Threonines, a tyrosine and several lysines make an awkward surface to bind. Their polar groups are comfortable in water, so a binder that covers them has to offer hydrogen bonds and charges in return, while still fitting the few nonpolar side chains between them. That was the problem posed by a patch of strands and loops on Terminal repeat-encoded protein.

The target sequence, possibly one domain of the protein: MSQFFTYTVYHTETAKVVAKNLFDASLVHLINKMIEKDIVKDINLEYYMNTRGVVIDMSRLLDDIESQGVFLFKRKLHG

The starting binder, a 113-residue nanobody: QVQLVESGGGLVQPGRSLRLSCAASGYTISDQPMAWYRQAPGKQRELVASILGDNLERYADSVKGRFTISRDNGKNTVYLQMNSLKPEDTAVYYCNVVEDDYWGQGTQVTVSS

Predicted structure:
């Protein structure tokens, strides 16, 4: 309870904040929207999820998206 | 309480170099995305360079190959090395903390023969 993580998403080329202080579920929702809009390519969220649709490998998901060179994710510890 | 203080500006001839500094106080920059912007009179402020993480630097096309952004976490300071300066680089240069939108007062760079 005393510690938690959030994520801030940056667009690398413009140095703009895309979204700030997202919890895990909000971040996954944003990523899904980006995939639906073809902004993030070649990512299938199912590969990172358990059978209940919960992302269980966030680190690998974010690394794979970052490798495309468009977005950067910074995790912050609070608490 | 957060202060960003730019320095190192001045009047220089074309082809010369300047190194700008942005010293932060009341805020630790070691892990923070930082950027330099510039604004010439009558023009919009434009992004010049950013450092979003270690080894993740980006530059405006007009300055690529001539300018280098860096930071020294021990001094809580961000730098902009400006080489091969051109009259078109004349502007007030501002340091910016990207996430929290803090800005310095700016330092004037004038490139003129």

Every structure and binding effect described here was computed, not measured. Residues are numbered sequentially along each chain, not by an antibody scheme.

In the starting model, all three of the nanobody's binding loops (CDR1, CDR2 and CDR3) reached the target, as did L47 of its framework. A script chose the swaps and applied them to the current lead, meaning the best design so far, which at first was the starting nanobody.

## Design 1: L56→I

The binder's L56, in CDR2, rested against the target's L72. Compared with the current lead, the binder carrying L56→I showed a loss of predicted affinity. It could not be placed reliably on the target, so its contacts were unknown. Isoleucine is just as greasy as leucine but branches closer to the backbone, which suggests a problem of shape.

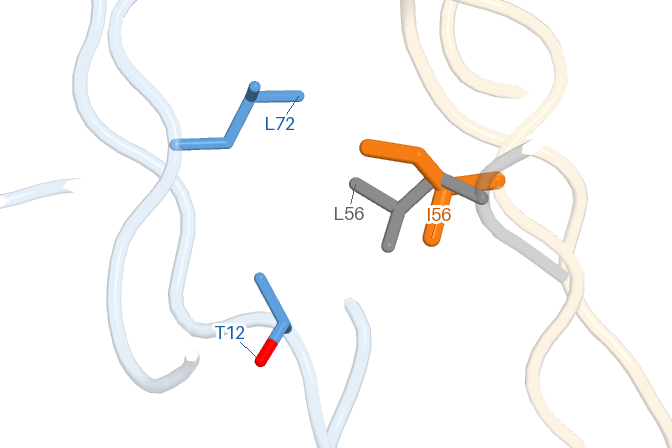
L56→I overlaid on the earlier pose, with the old side chain in gray, the new one in orange and target residues T12 and L72 in blue. Throughout, dashed lines are the polar contacts of just the one model drawn; the description keeps to bonds found in a majority of the models.

## Design 2: R58→I

Further along CDR2, R58 lay against the target's T12. With R58→I, modelled binding came out weaker than for the current lead, and no trustworthy pose emerged. Isoleucine may have lacked the reach and polar tip to suit this loop of the target.

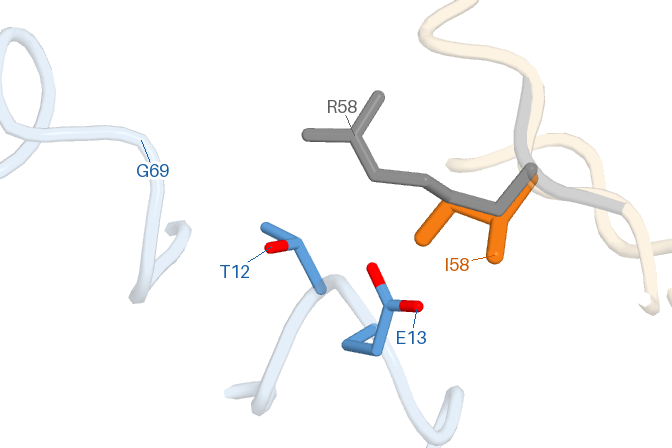
R58→I overlaid on the earlier pose, near target T12, E13 and G69.

## Design 3: S50→L and L52→Y

Both CDR2 residues faced the target's T12 and A15, with S50 grazing them and L52 sitting snugly against them. Checked in silico, S50→L with L52→Y looked like a downgrade. The binder's placement was uncertain. Two larger side chains may have crowded the loop, but this design could not separate their effects.

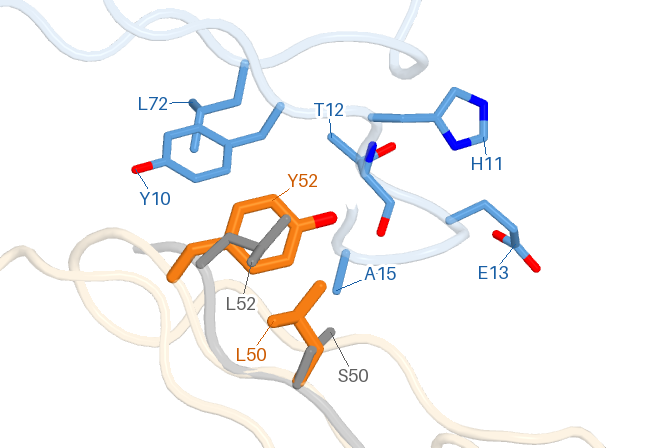
S50→L and L52→Y overlaid on the earlier pose, near target Y10, T12, A15 and L72.

## Design 4: S50→P and R58→K

This pair changed the binder's S50, lightly touching target T12 and A15, and its R58, which leaned on T12. The predicted call was reduced binding relative to the current lead, with no dependable contacts to explain it. Proline could have strained the backbone, or lysine could have been a poor stand-in for arginine despite sharing its charge.

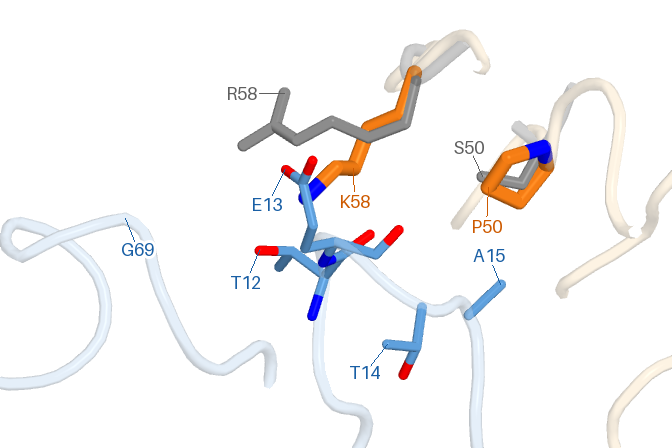
S50→P and R58→K overlaid on the earlier pose, near target T12, E13 and A15.

## Design 5: E99→N

E99, in CDR3, was a busy residue. It packed against and hydrogen-bonded to the target's T8 and Y10, formed a salt bridge with K76, and met K20 through both packing and a backbone hydrogen bond. In the prediction, the E99→N variant seemed to bind less strongly than the current lead. Its pose was unresolved, but a shorter, neutral asparagine cannot make a salt bridge and might fall short of the hydroxyl groups.

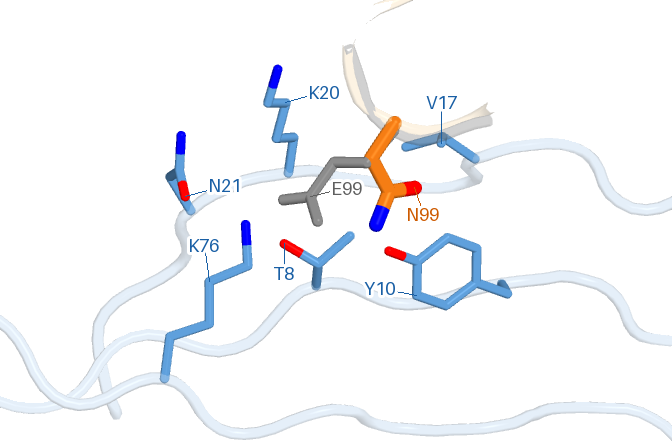
E99→N overlaid on the earlier pose, among target T8, Y10, K20 and K76.

## Design 6: D100→G

Next door in CDR3, D100 formed a salt bridge with the target's K20. D100→G was computed to be about neutral for binding, and the current lead stayed. Glycine made no lasting contact, and the binder's E99 stopped packing against K20. The salt bridge may have been worth little, as is common when water competes for both charges.

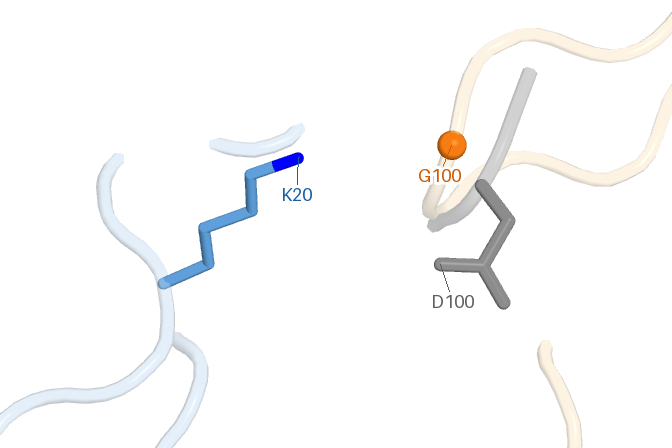
D100→G beside target K20.

## Design 7: R58→T

This swap put a small polar residue where the binder's R58 had met target T12. Against the current lead, the binder carrying R58→T lost predicted affinity. No reliable contacts were available, but the result suggested that polarity on a short side chain could not replace arginine.

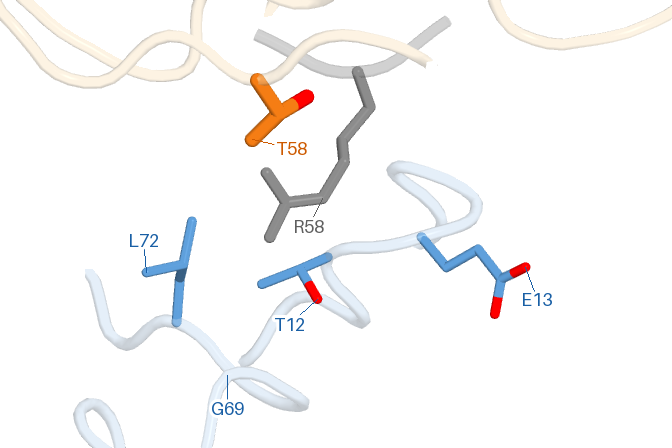
R58→T with target T12, E13, G69 and L72.

## Design 8: S50→L

The binder's S50, which just brushed target T12 and A15, was now changed alone. With S50→L, predicted binding came out weaker than for the current lead, without a settled pose. Serine may have occupied a space too tight for leucine. This swap could therefore have accounted for the loss in design 3, leaving the effect of L52→Y open.

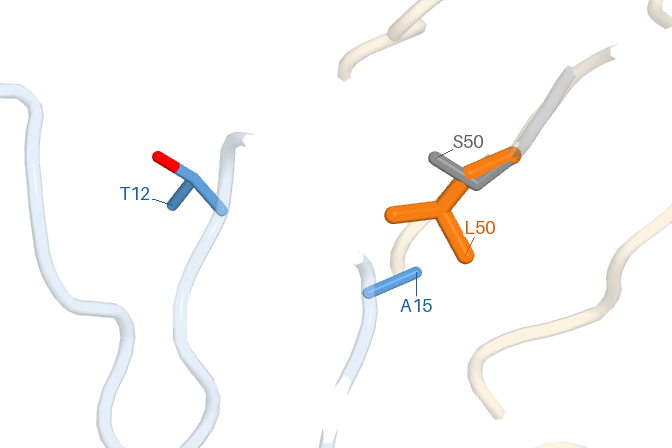
S50→L overlaid on the earlier pose, beside target T12 and A15.

## Design 9: V98→P

V98, in CDR3, packed against the target's Y10. In silico, V98→P looked like an upgrade, and it became the current lead.

Proline only skimmed the target's Y10, A15 and V17. Elsewhere, the binder's P33 gained packing against target K74, while its E99 lost packing against K20. These contacts did not clearly explain the gain. Because proline restricts the backbone, it may have held CDR3 in a shape suited to binding.

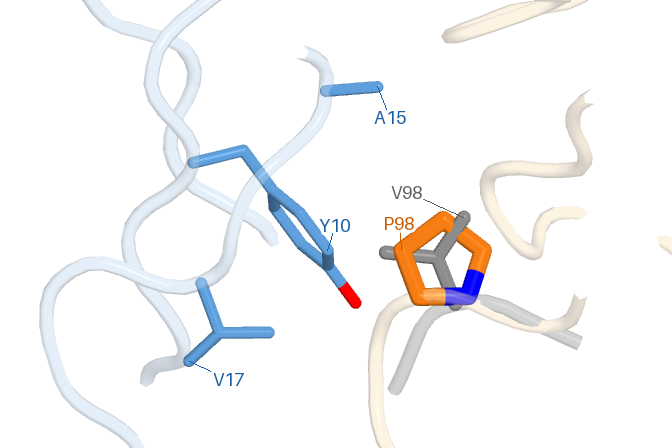
V98→P with target Y10, A15 and V17.

## Design 10: R58→I with P98 in place

In the new lead, R58 made only glancing contact with the target's T12, E13 and G69. R58→I was predicted to be highly detrimental to binding, and the variant had no convincing pose. Light contact in one model was apparently a poor guide to whether a residue could be spared.

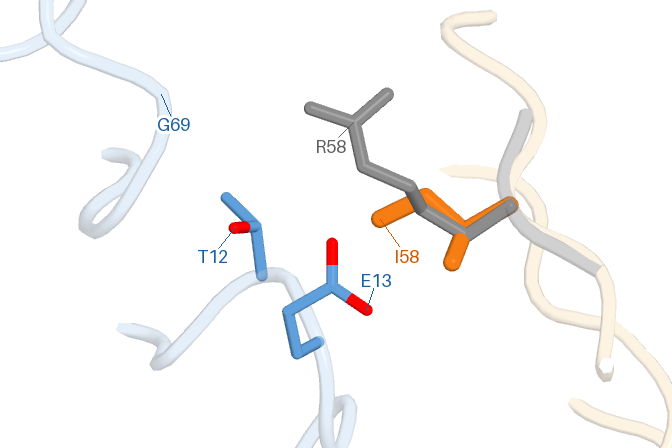
R58→I overlaid on the earlier pose, facing target T12, E13 and G69.

## Design 11: G53→D and P98→L

G53, in CDR2, grazed the target's K74, while the binder's P98 skimmed Y10, A15 and V17. Compared with the current lead, the binder carrying G53→D and P98→L showed a large loss of computed affinity. Its placement was too uncertain to tell whether aspartate paired with the lysine. Removing proline may have loosened CDR3, although either swap could have done the damage.

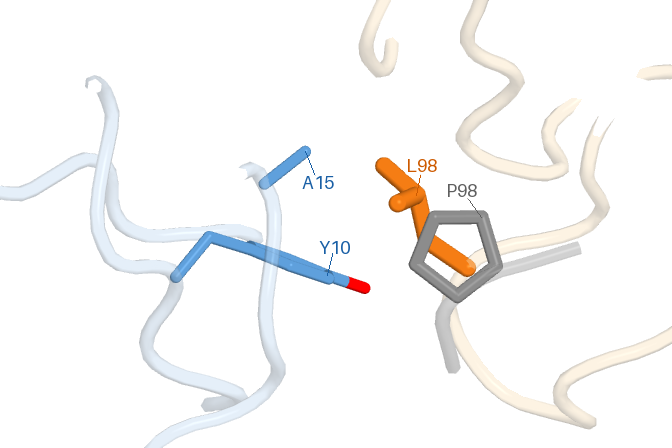
P98→L with target Y10 and A15.

## Design 12: R58→N

Here asparagine replaced the binder's R58, at the fringe of target T12, E13 and G69. With R58→N, modelled binding came out far weaker than for the current lead, and no firm contacts could be read. Like isoleucine and threonine, asparagine is short and uncharged, so it may have been a poor partner for a loop bearing the acidic E13.

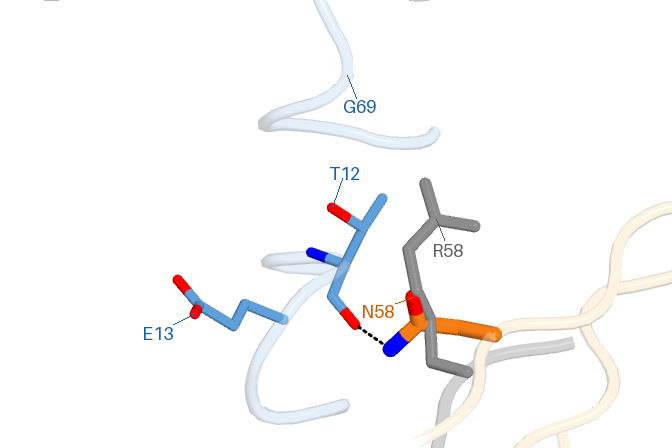
R58→N with target T12, E13 and G69.

## Design 13: S50→M and P98→F

These swaps enlarged two lightly engaged binder residues, S50 near target T12 and A15, and P98 near Y10, A15 and V17. Checked computationally, the pair looked like a major downgrade, with no credible pose. Crowding around A15 and a less constrained CDR3 were both plausible causes, and neither swap could be singled out.

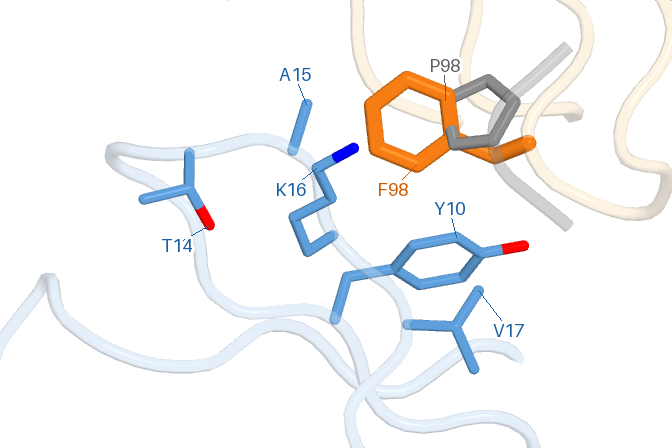
P98→F overlaid on the earlier pose, near target Y10, A15 and V17.

## Design 14: P33→A and L52→Y

P33, in CDR1, sat against the target's Y10 and K74. The binder's L52 packed against T12 and A15 and made a backbone hydrogen bond to K74. The predicted call for P33→A with L52→Y was enhanced binding, and both swaps joined P98 in the current lead.

A33 kept the contact with target Y10, though both positions lost their links to K74. Y52 lay against the target's Y10, T12 and L72 and hydrogen-bonded to the backbone of T12 and A15. The binder's L47 gained packing against A15, and its R58 gained a hydrogen bond to T12 and packing against E13.

Tyrosine offers a ring for packing and a hydroxyl for polar partners, a plausible match for this mixed surface, and alanine may have made room for it. Neither swap was tried alone, so the credit belonged to the pair.

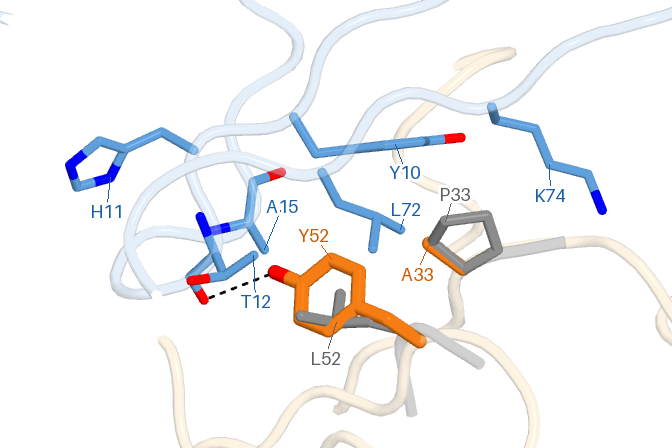
P33→A and L52→Y with target Y10, T12, A15, L72 and K74.

## Design 15: E99→K

The binder's E99 still hydrogen-bonded to target T8 and Y10, reached K20 through its backbone and paired with K76. In the prediction, the E99→K variant seemed to bind far less strongly than the current lead. It found no reliable pose. The likely reason was that reversing the charge replaced a salt bridge with repulsion from the target's lysines.

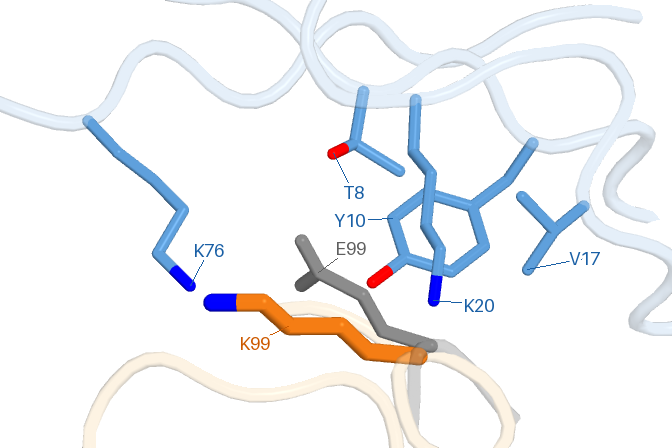
E99→K overlaid on the earlier pose, among target T8, Y10, K20 and K76.

## Design 16: R58→K and E99→K

By now the binder's R58 packed against target T12 and E13, hydrogen-bonded to T12 and the backbone of G69, and formed a salt bridge with E13. Its E99 engaged T8, Y10, K20 and K76. Swapping both for lysine was predicted to be very detrimental relative to the current lead, and left the pose undetermined. E99→K alone had caused a large drop, so this said little about R58→K.

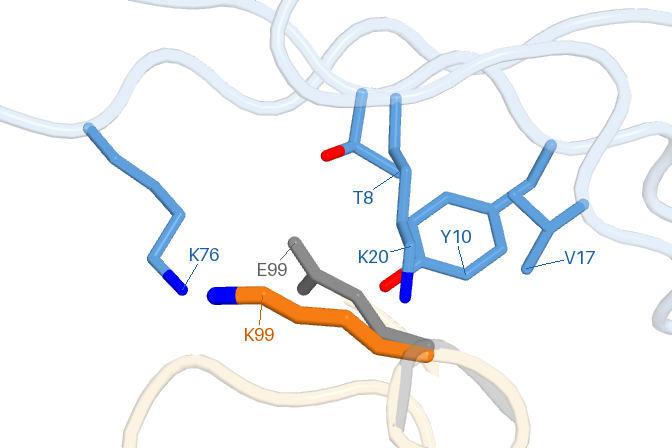
E99→K overlaid on the earlier pose, near target T8, Y10, V17, K20 and K76.

## Design 17: G53→S and E99→K

The binder's G53 had no persistent target contact in this lead, while its E99 held T8, Y10, K20 and K76. The binder carrying G53→S and E99→K showed a large loss of predicted affinity against the current lead and could not be docked with confidence. The charge reversal was probably enough to mask any effect of serine.

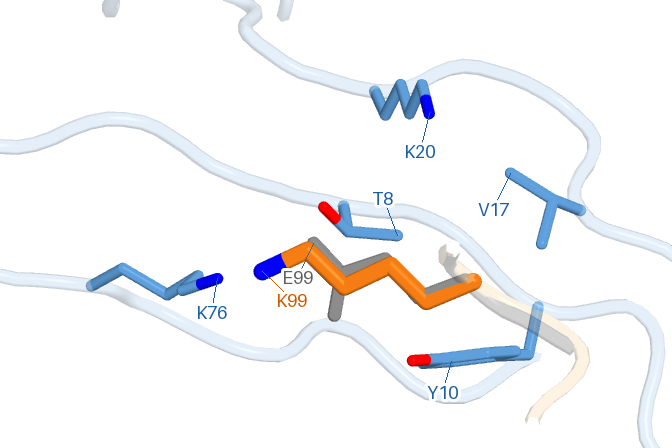
E99→K overlaid on the earlier pose, facing target T8, Y10, K20 and K76.

## Design 18: G53→S

This design changed only the binder's G53, which lacked a steady partner on the target. With G53→S, modelled binding came out stronger than for the current lead, and the swap was kept. That pointed to E99→K as the source of the loss in design 17.

Serine itself only brushed the target's K74, but the binder's Y52 and D54 now packed against that lysine, and framework Y37 gained a hydrogen bond to the backbone of target T14. In exchange, the binder's D31 lost its backbone hydrogen bond to K74, and Y52 lost its packing and hydrogen bond with T12. Serine is less flexible than glycine and may have helped by settling CDR2 into a different fit.

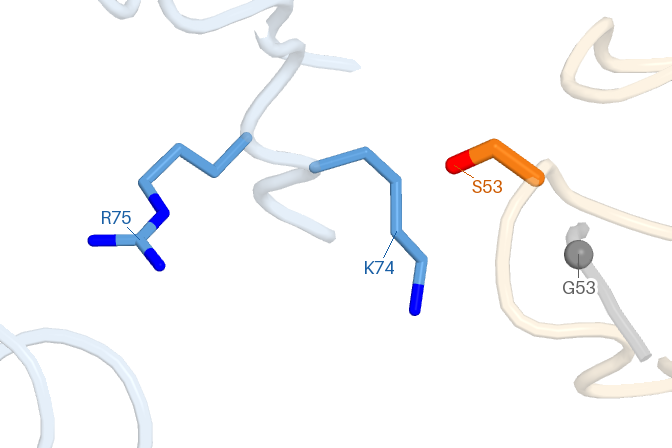
G53→S near target K74 and R75, with the old binder overlaid on the new pose.

## What this target wants

The best design was design 18, which carried P33→A, L52→Y, G53→S and V98→P. It was predicted to bind far better than the starting nanobody, with moderate confidence in the modelled interface.

Its sequence: QVQLVESGGGLVQPGRSLRLSCAASGYTISDQAMAWYRQAPGKQRELVASIYSDNLERYADSVKGRFTISRDNGKNTVYLQMNSLKPEDTAVYYCNVPEDDYWGQGTQVTVSS

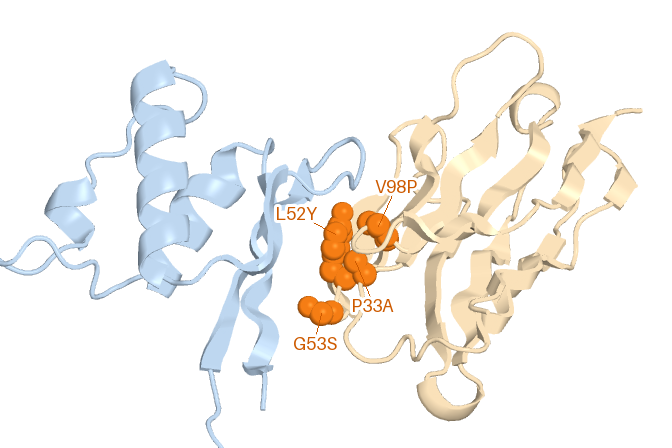
The final complex, with the target in pale blue, the binder in pale orange and the side chains that differ from the start as orange spheres.

The predictions favored glutamate at binder position 99, where it could hydrogen-bond to the target's T8 and Y10 and pair with K76. Acidic residues also met the other lysines, with the binder's D54 pairing with K74 and D100 with K20, although D100 appeared dispensable in the starting design. At position 58 they favored arginine, which ended up against target T12 and L72, over every shorter side chain tried alone.

For packing, the favored arrangement put the binder's Y52 against target Y10, L72 and K74, together with A33 against Y10 and L56 against L72. Framework residues Y37 and L47 met the target's loop at T14 and A15, though neither was varied. Proline at 98 and serine at 53 were preferred despite little direct contact, probably because they shaped their loops.

The predictions argued against shortening E99 to asparagine or reversing its charge, trimming R58, moving the branch point of L56 and putting bulk at position 50. Large hydrophobic residues at 98 also fared badly, though only tested alongside other swaps. Overall, they favored a binder with acids facing the target's lysines, a tyrosine on its mixed surface and compact residues at positions 33, 50, 53 and 98.